# Shaping a Nanobody Interface Against a Galerucinae Protein

The target was the 52 kDa repressor of the inhibitor of the protein kinase-like isoform X2 from Galerucinae, possibly a single domain of it: MVFKCCVNGCNNYNKDAQMHIFPKDRALYDIWINKIDREDLKVKPMDRVRKSYRICTIHFGSKARYVGLRNKSTLKCDAIPSLFPNTVHRREG

The starting binder was a nanobody (VHH) of 120 residues: QVQLQESGGGLVQAGGSLRLSCAASGSTSSISSMGWYRQAPGKQRELVAHSFRIYPDYYADSVKGRFTISRDNAKNTVYLQMNSLKPEDTAVYYCNAIVFKSYDYSESYWGQGTQVTVSS

Predicted starting complex, target first:
Amino acid sequence: MVFKCCVNGCNNYNKDAQMHIFPKDRALYDIWINKIDREDLKVKPMDRVRKSYRICTIHFGSKARYVGLRNKSTLKCDAIPSLFPNTVHRREG
Amino acid sequence: QVQLQESGGGLVQAGGSLRLSCAASGSTSSISSMGWYRQAPGKQRELVAHSFRIYPDYYADSVKGRFTISRDNAKNTVYLQMNSLKPEDTAVYYCNAIVFKSYDYSESYWGQGTQVTVSS
């Protein structure tokens, strides 16, 4: 299946970068949803978003990832996306 | 395995301030982040603020500049300083702790909630 990263301004597909599913913990899921600035996803059921949408690895800093043994990036259980084309600083003013 | 106890809610006039506290007990070394949600009558629960060990604190747009989250790690306690309160901030405020359970699995624990009422 082909996934495009759901972050606005990101043009990566699953062939370009590793893709990550949203967390199944509701509180951590809410944090991710609020970080990615996608209002249309906020109104969808969590199960629907987890099935159909992905965030690529470039949006996670080194502190959110384990160093991959086979050049793969594995997210820590408390990983939060933090790196975006339009950073929180620009949006916050 | 983690128990959360909120305190500090109450009734306050618009423009006033309150400080919420949430003390964690039990298996607190596995807590990765703590924060606050709120739910107004007839509305969905919403994320207000979350404090992380290794990331900048998160604030909902509606509270930025007015609310400040902080932690006292020695007491396993998170605080929410709420300034310039508005009637729209009236809600039950719930403490949340996200607990590291395994390599790729985390789980939430919730407090019982504390009522904040802001009168105009």

The site combined a helical stretch of the target, including A27, L28, I31 and N34, with loop residues such as D25, C77, D78 and I80. The binder's framework residues Y37, L47 and W110 lay against the helix. Of its complementarity-determining regions (CDRs), CDR2 covered target I31 and I80, while CDR3 reached target D25, Y66 and C77. Numbering is sequential along each chain and follows no antibody scheme.

All structures and outcomes described here were computed, and none was measured. Each candidate was made from, and compared with, the best design so far, called the current lead.

## Polar contacts along the target helix

The first candidate carried Y58D in CDR2, and its predicted affinity turned out about the same. Binder Y58 had rested against target N34 and formed a hydrogen bond with it. Aspartate kept a hydrogen bond but gave up the packing, while binder L47 gained contact with that asparagine. The aromatic ring therefore seemed dispensable, and the starting design remained the current lead.

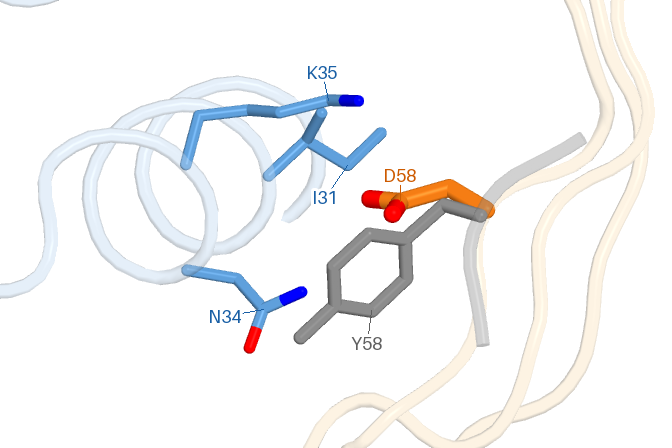
Y58D is shown with the old side chain in gray, the new one in orange, and target I31, N34 and K35 in blue. Dashes in these pictures mark polar contacts in a single prediction; some don't hold up in repeat predictions, and the text doesn't count them.

Following S108N in CDR3, the binder was predicted to bind more weakly. Binder S108 had hydrogen-bonded to target D25 through both its backbone and its hydroxyl, a compact arrangement well suited to a carboxylate. Asparagine can also donate hydrogen bonds, but its longer reach may have spoiled the geometry. The candidate could not be placed reliably on the target and was dropped.

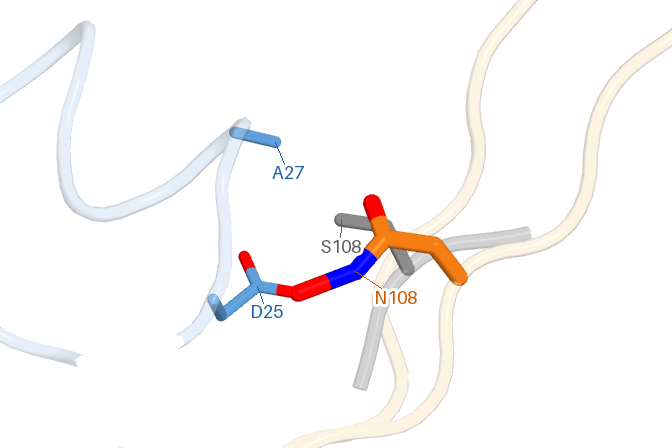
S108N is shown beside target D25 and A27.

S108P, at the same position, was computed to be unfavorable. Proline has neither a hydroxyl nor a backbone amide hydrogen, so it could not have donated hydrogen bonds to target D25 as serine can. This explanation remained an inference because the modelled complex was uncertain. Serine stayed.

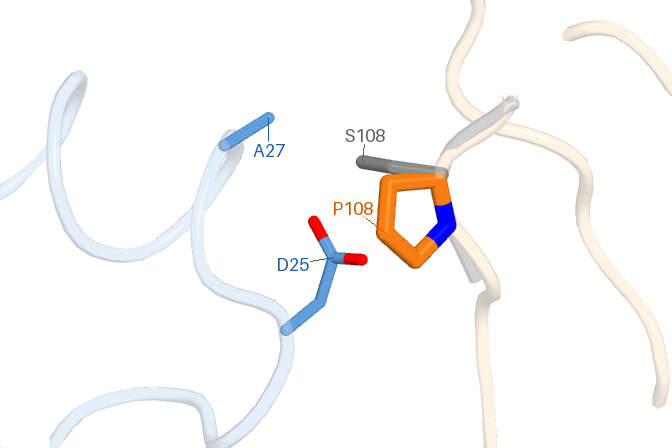
The S108P variant is laid onto the earlier design's pose, near target D25 and A27.

## The surface around target I31 and I80

When F52V was applied to CDR2, predicted binding went down. The ring of binder F52 had spanned target I31 and I80, joining the helix and the loop in one hydrophobic patch. Valine was probably too short to do the same, although no dependable structure was available to show it. The current lead kept phenylalanine.

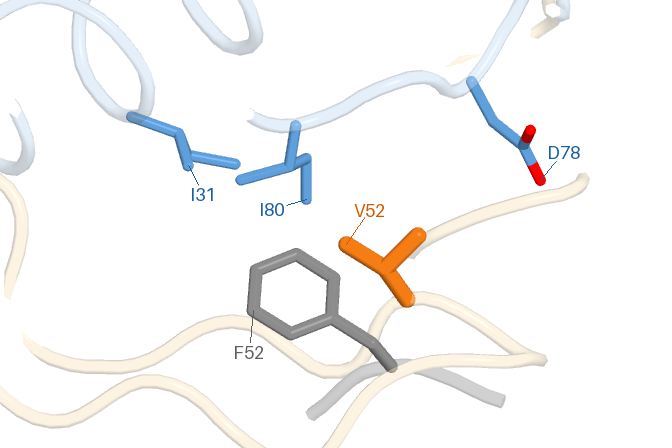
F52V is shown with target I31, D78 and I80.

The S32A mutant, altered in CDR1, looked like a wash in the prediction. Binder S32 had leaned against target D78, whereas alanine made no consistent contact with the target. That interaction apparently contributed little, and the mutation was not retained.

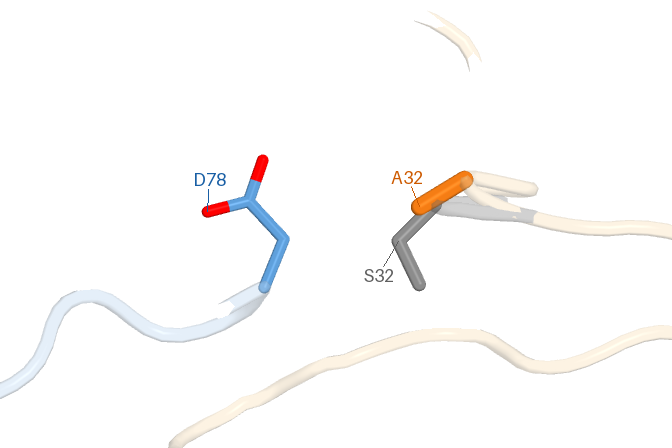
S32A is shown next to target D78.

Predicted affinity following Y58L in CDR2 turned out higher. Leucine gave up the tyrosine's hydrogen bond to target N34 and settled against target I31 and K35. A branched hydrocarbon plausibly suited the isoleucine and the nonpolar stem of the lysine. Elsewhere, binder L47 gained contact with target N34, and binder Y103 gained a backbone hydrogen bond to target Y66. This candidate became the current lead.

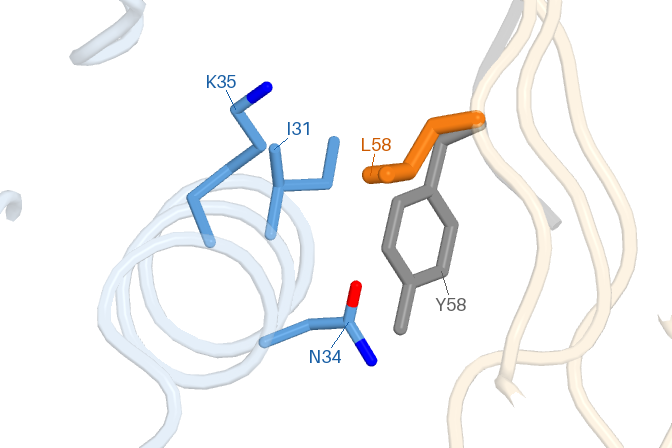
Y58L is shown with target I31, N34 and K35.

Following Y55V, also in CDR2, the binder was expected to bind far more weakly. Binder Y55 had covered target I80, and a broad aromatic face is a good partner for an aliphatic side chain. Valine may have left that surface exposed, but its contacts could not be established with confidence. Tyrosine was kept.

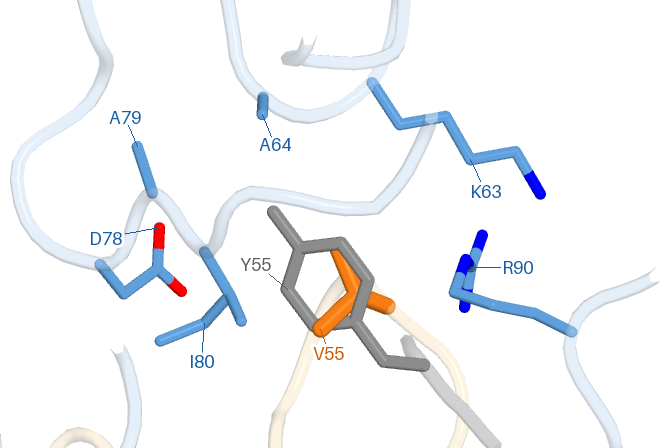
Y55V is shown among target K63, A64, D78, A79, I80 and R90.

## Contacts near target C77, K63 and D25

S106P in CDR3 was predicted to be favorable. In the current lead, binder S106 had touched target C77 and hydrogen-bonded to its backbone. Proline lost that bond but lay against both target L28 and C77, so added nonpolar contact, and perhaps a stiffer loop, could explain the gain. The benefit came even though binder Y103 lost its hold on target Y66 and binder D61 approached the similarly charged target E39. S106P joined Y58L in the current lead.

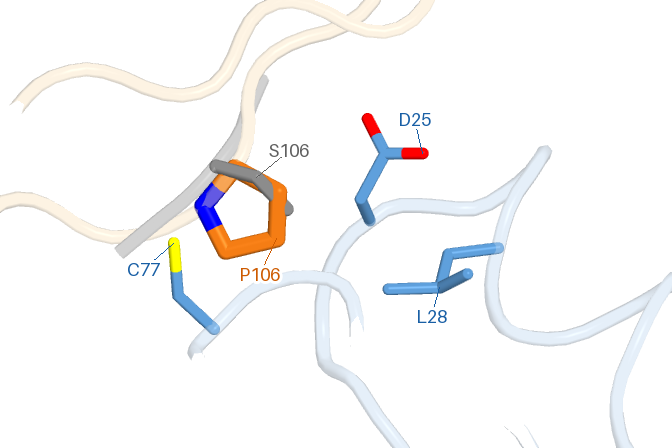
S106P is shown with target D25, L28 and C77.

When P106Y was applied at that position, modelled binding fell sharply. Tyrosine still met target C77 but lacked proline's contact with target L28. A larger side chain thus gave no better coverage, and it also removed the backbone restraint that may have helped CDR3 fit. Proline remained.

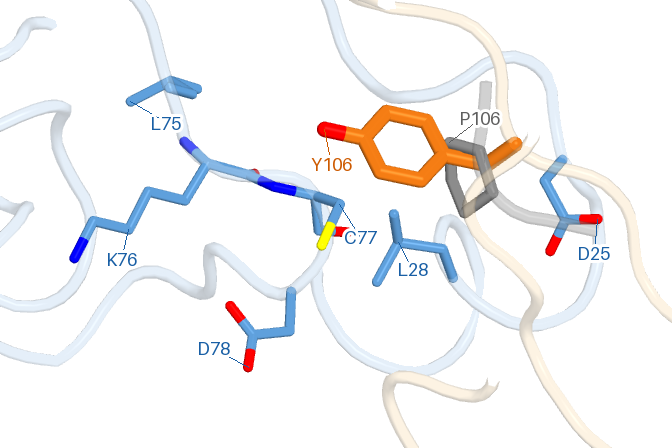
P106Y is shown among target D25, L28, L75, K76, C77 and D78.

The CDR2 mutant I54F looked no better or worse in predicted binding. Isoleucine and phenylalanine both rested against target K63, and the ring found no additional partner. Either hydrophobic side chain seemed adequate beside this flexible lysine, so the current lead was unchanged.

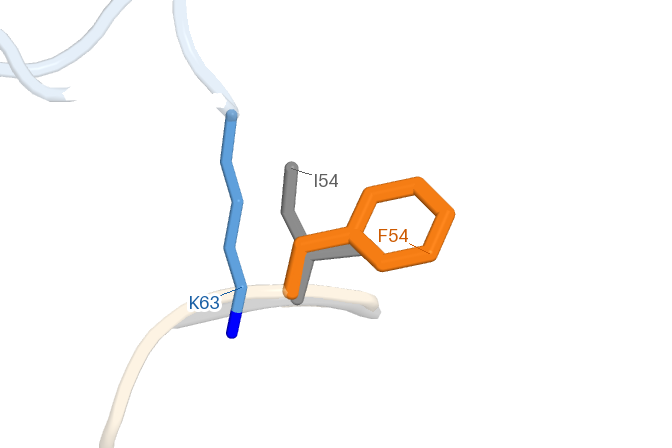
I54F is shown beside target K63.

Computed affinity following F100V in CDR3 turned out higher. Binder F100 had contacted target C77, while the smaller valine reached both C77 and its neighbor D78. A compact, β-branched side chain may have let CDR3 sit more snugly against this target loop. The mutation was carried forward with Y58L and S106P.

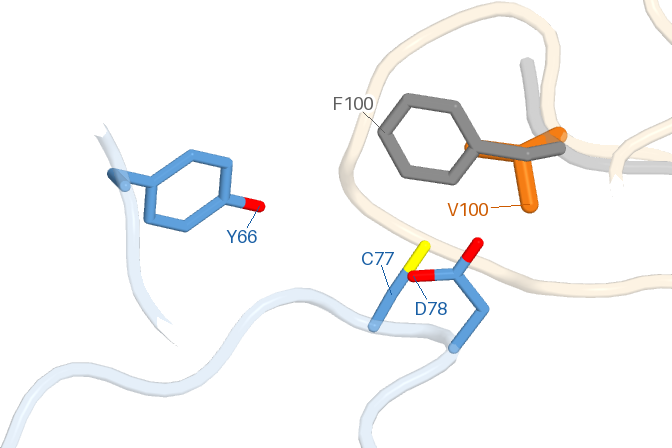
F100V is shown with target Y66, C77 and D78.

Following S108W in CDR3, the binder was predicted to bind much more weakly. Tryptophan replaced the small hydroxyl that had engaged target D25 with a bulky indole, and no trustworthy placement emerged. Together with the asparagine and proline results, this suggested that the position needed both serine's size and its hydrogen bonding. The mutation was discarded.

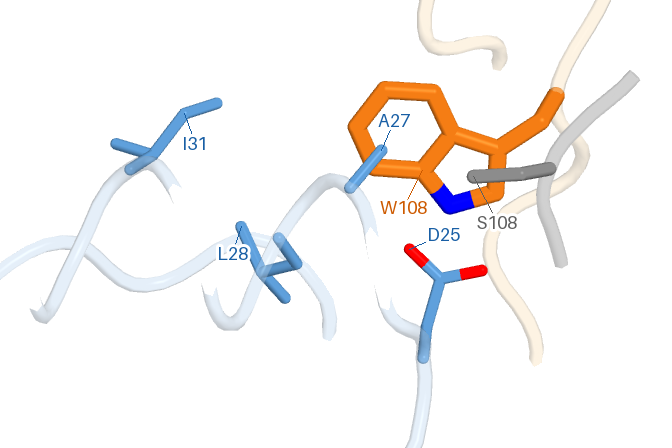
S108W is shown near target D25, A27, L28 and I31.

## The rim of the interface

L58Q in CDR2 had no appreciable effect on predicted binding. In the current lead, binder L58 touched target I31, N34 and K35. Glutamine lost the contact with N34, kept the others and added a hydrogen bond to the backbone of target I31. Binder D61 also ceased to lie near target E39. These changes may have balanced out, and leucine was retained.

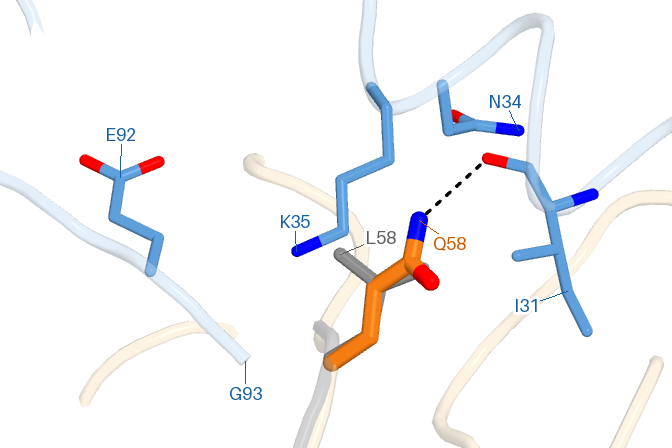
L58Q is shown with target I31, N34, K35, E92 and G93.

When Y103V was applied to CDR3, expected binding stayed roughly flat. Binder Y103 was again touching target Y66 in the current lead, with a backbone hydrogen bond between them. Valine preserved the contact without the bond, which implied that neither the bond nor the binder's ring was essential. The current lead stood.

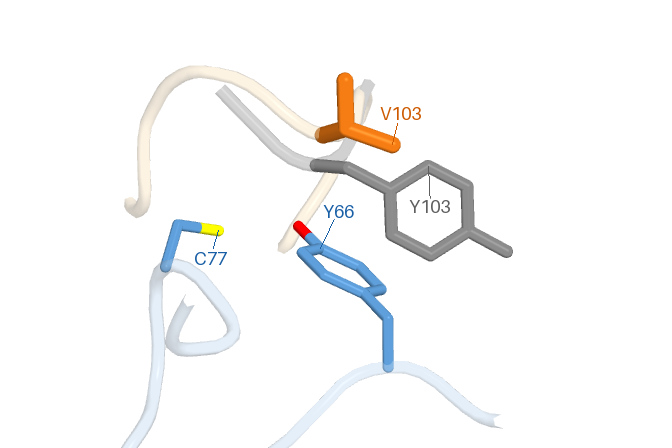
Y103V is shown beside target Y66 and C77.

The Y59N mutant in CDR2 looked like an even trade in the prediction. Binder Y59 had only grazed target N34, and asparagine found no stable partner. Binder L47 picked up a contact with target D30 without evident benefit, and the mutation was not adopted.

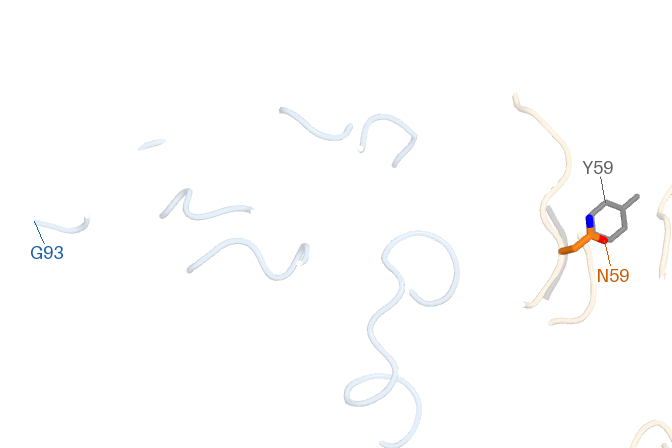
Y59N is shown with target G93.

Modelled affinity following Y103F in CDR3 turned out essentially unchanged. Although phenylalanine lacks only tyrosine's hydroxyl, it kept neither the backbone hydrogen bond nor the packing with target Y66. As with valine, the result suggested that this edge of the interface bore little load. Tyrosine stayed in place.

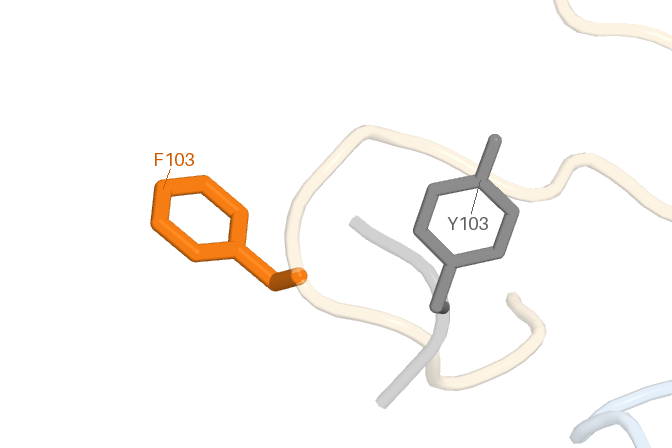
Y103F is shown with the old binder laid onto the new pose and no target residue close enough to be drawn.

## The aromatic side chains of CDR2

Following F52V, now made in a lead carrying Y58L, F100V and S106P, the binder was predicted to bind far more weakly. Valine retained target I80 but could not reach target I31, which binder L47 also lost. A new contact between binder Y55 and target S82 did not make up the difference. This supported the inference that F52 bridged helix and loop, and phenylalanine was kept.

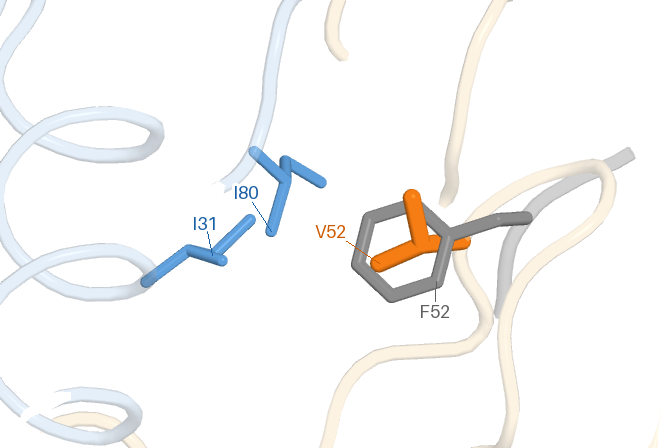
F52V is shown with target I31 and I80.

Y59K was computed to be about neutral. Lysine gave up the tyrosine's marginal contact with target N34, and its positive charge found no lasting partner on the target. Like asparagine, it indicated that binder position 59 lay largely outside the working interface. The current lead did not change.

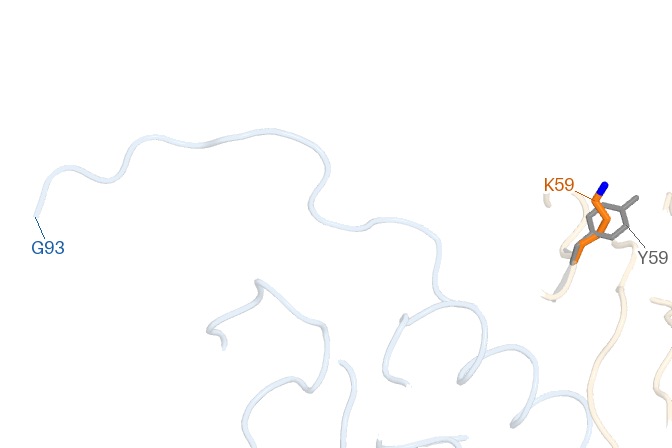
Y59K is shown with target G93.

When Y55G was applied, predicted binding dropped steeply. Glycine offered no side chain to cover target I80. Binder L47 also lost target I31, and binder I54 lost the backbone hydrogen bond to target K63 that it made in the current lead. Since valine had also fared badly here, the missing ring was a likelier common cause than glycine's flexibility. The mutation was rejected.

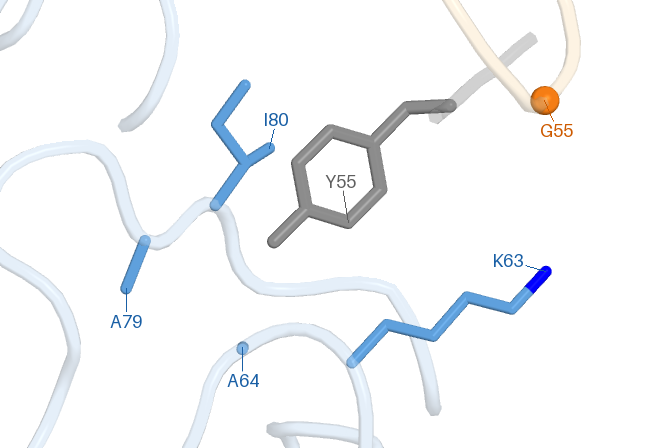
Y55G is shown with target K63, A64, A79 and I80.

## The interface as a whole

The best design carried Y58L, F100V and S106P, and it was predicted to bind far better than the starting nanobody, with a confidently modelled interface.

Its sequence was: QVQLQESGGGLVQAGGSLRLSCAASGSTSSISSMGWYRQAPGKQRELVAHSFRIYPDLYADSVKGRFTISRDNAKNTVYLQMNSLKPEDTAVYYCNAIVVKSYDYPESYWGQGTQVTVSS

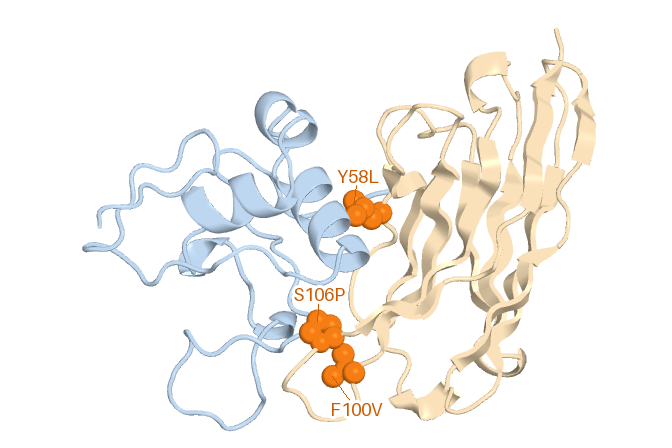
The whole final complex is shown with the target in pale blue, the binder in pale orange, and the side chains changed by Y58L, F100V and S106P as orange spheres.

The predictions favored a binder anchored by aromatic side chains at positions 52 and 55, covering the hydrophobic patch of target I31 and I80, and by serine at 108, hydrogen-bonded to target D25. Binder Y37, L47, H50, I98 and W110 lined the target helix, although their importance was not tested by mutation.

Near target L28, C77 and D78, the predictions preferred compact nonpolar residues to aromatic ones, namely valine at binder position 100 and proline at 106. At binder position 58 they favored a medium-sized side chain reaching target I31 and K35, with glutamine serving about as well as leucine. Binder positions 32, 54, 59 and 103 tolerated the substitutions tried but gained nothing clear from them.

The changes to avoid in the binder, on this computed evidence, were shrinking F52 or Y55, placing tyrosine at 106, and replacing S108 with a larger residue or proline.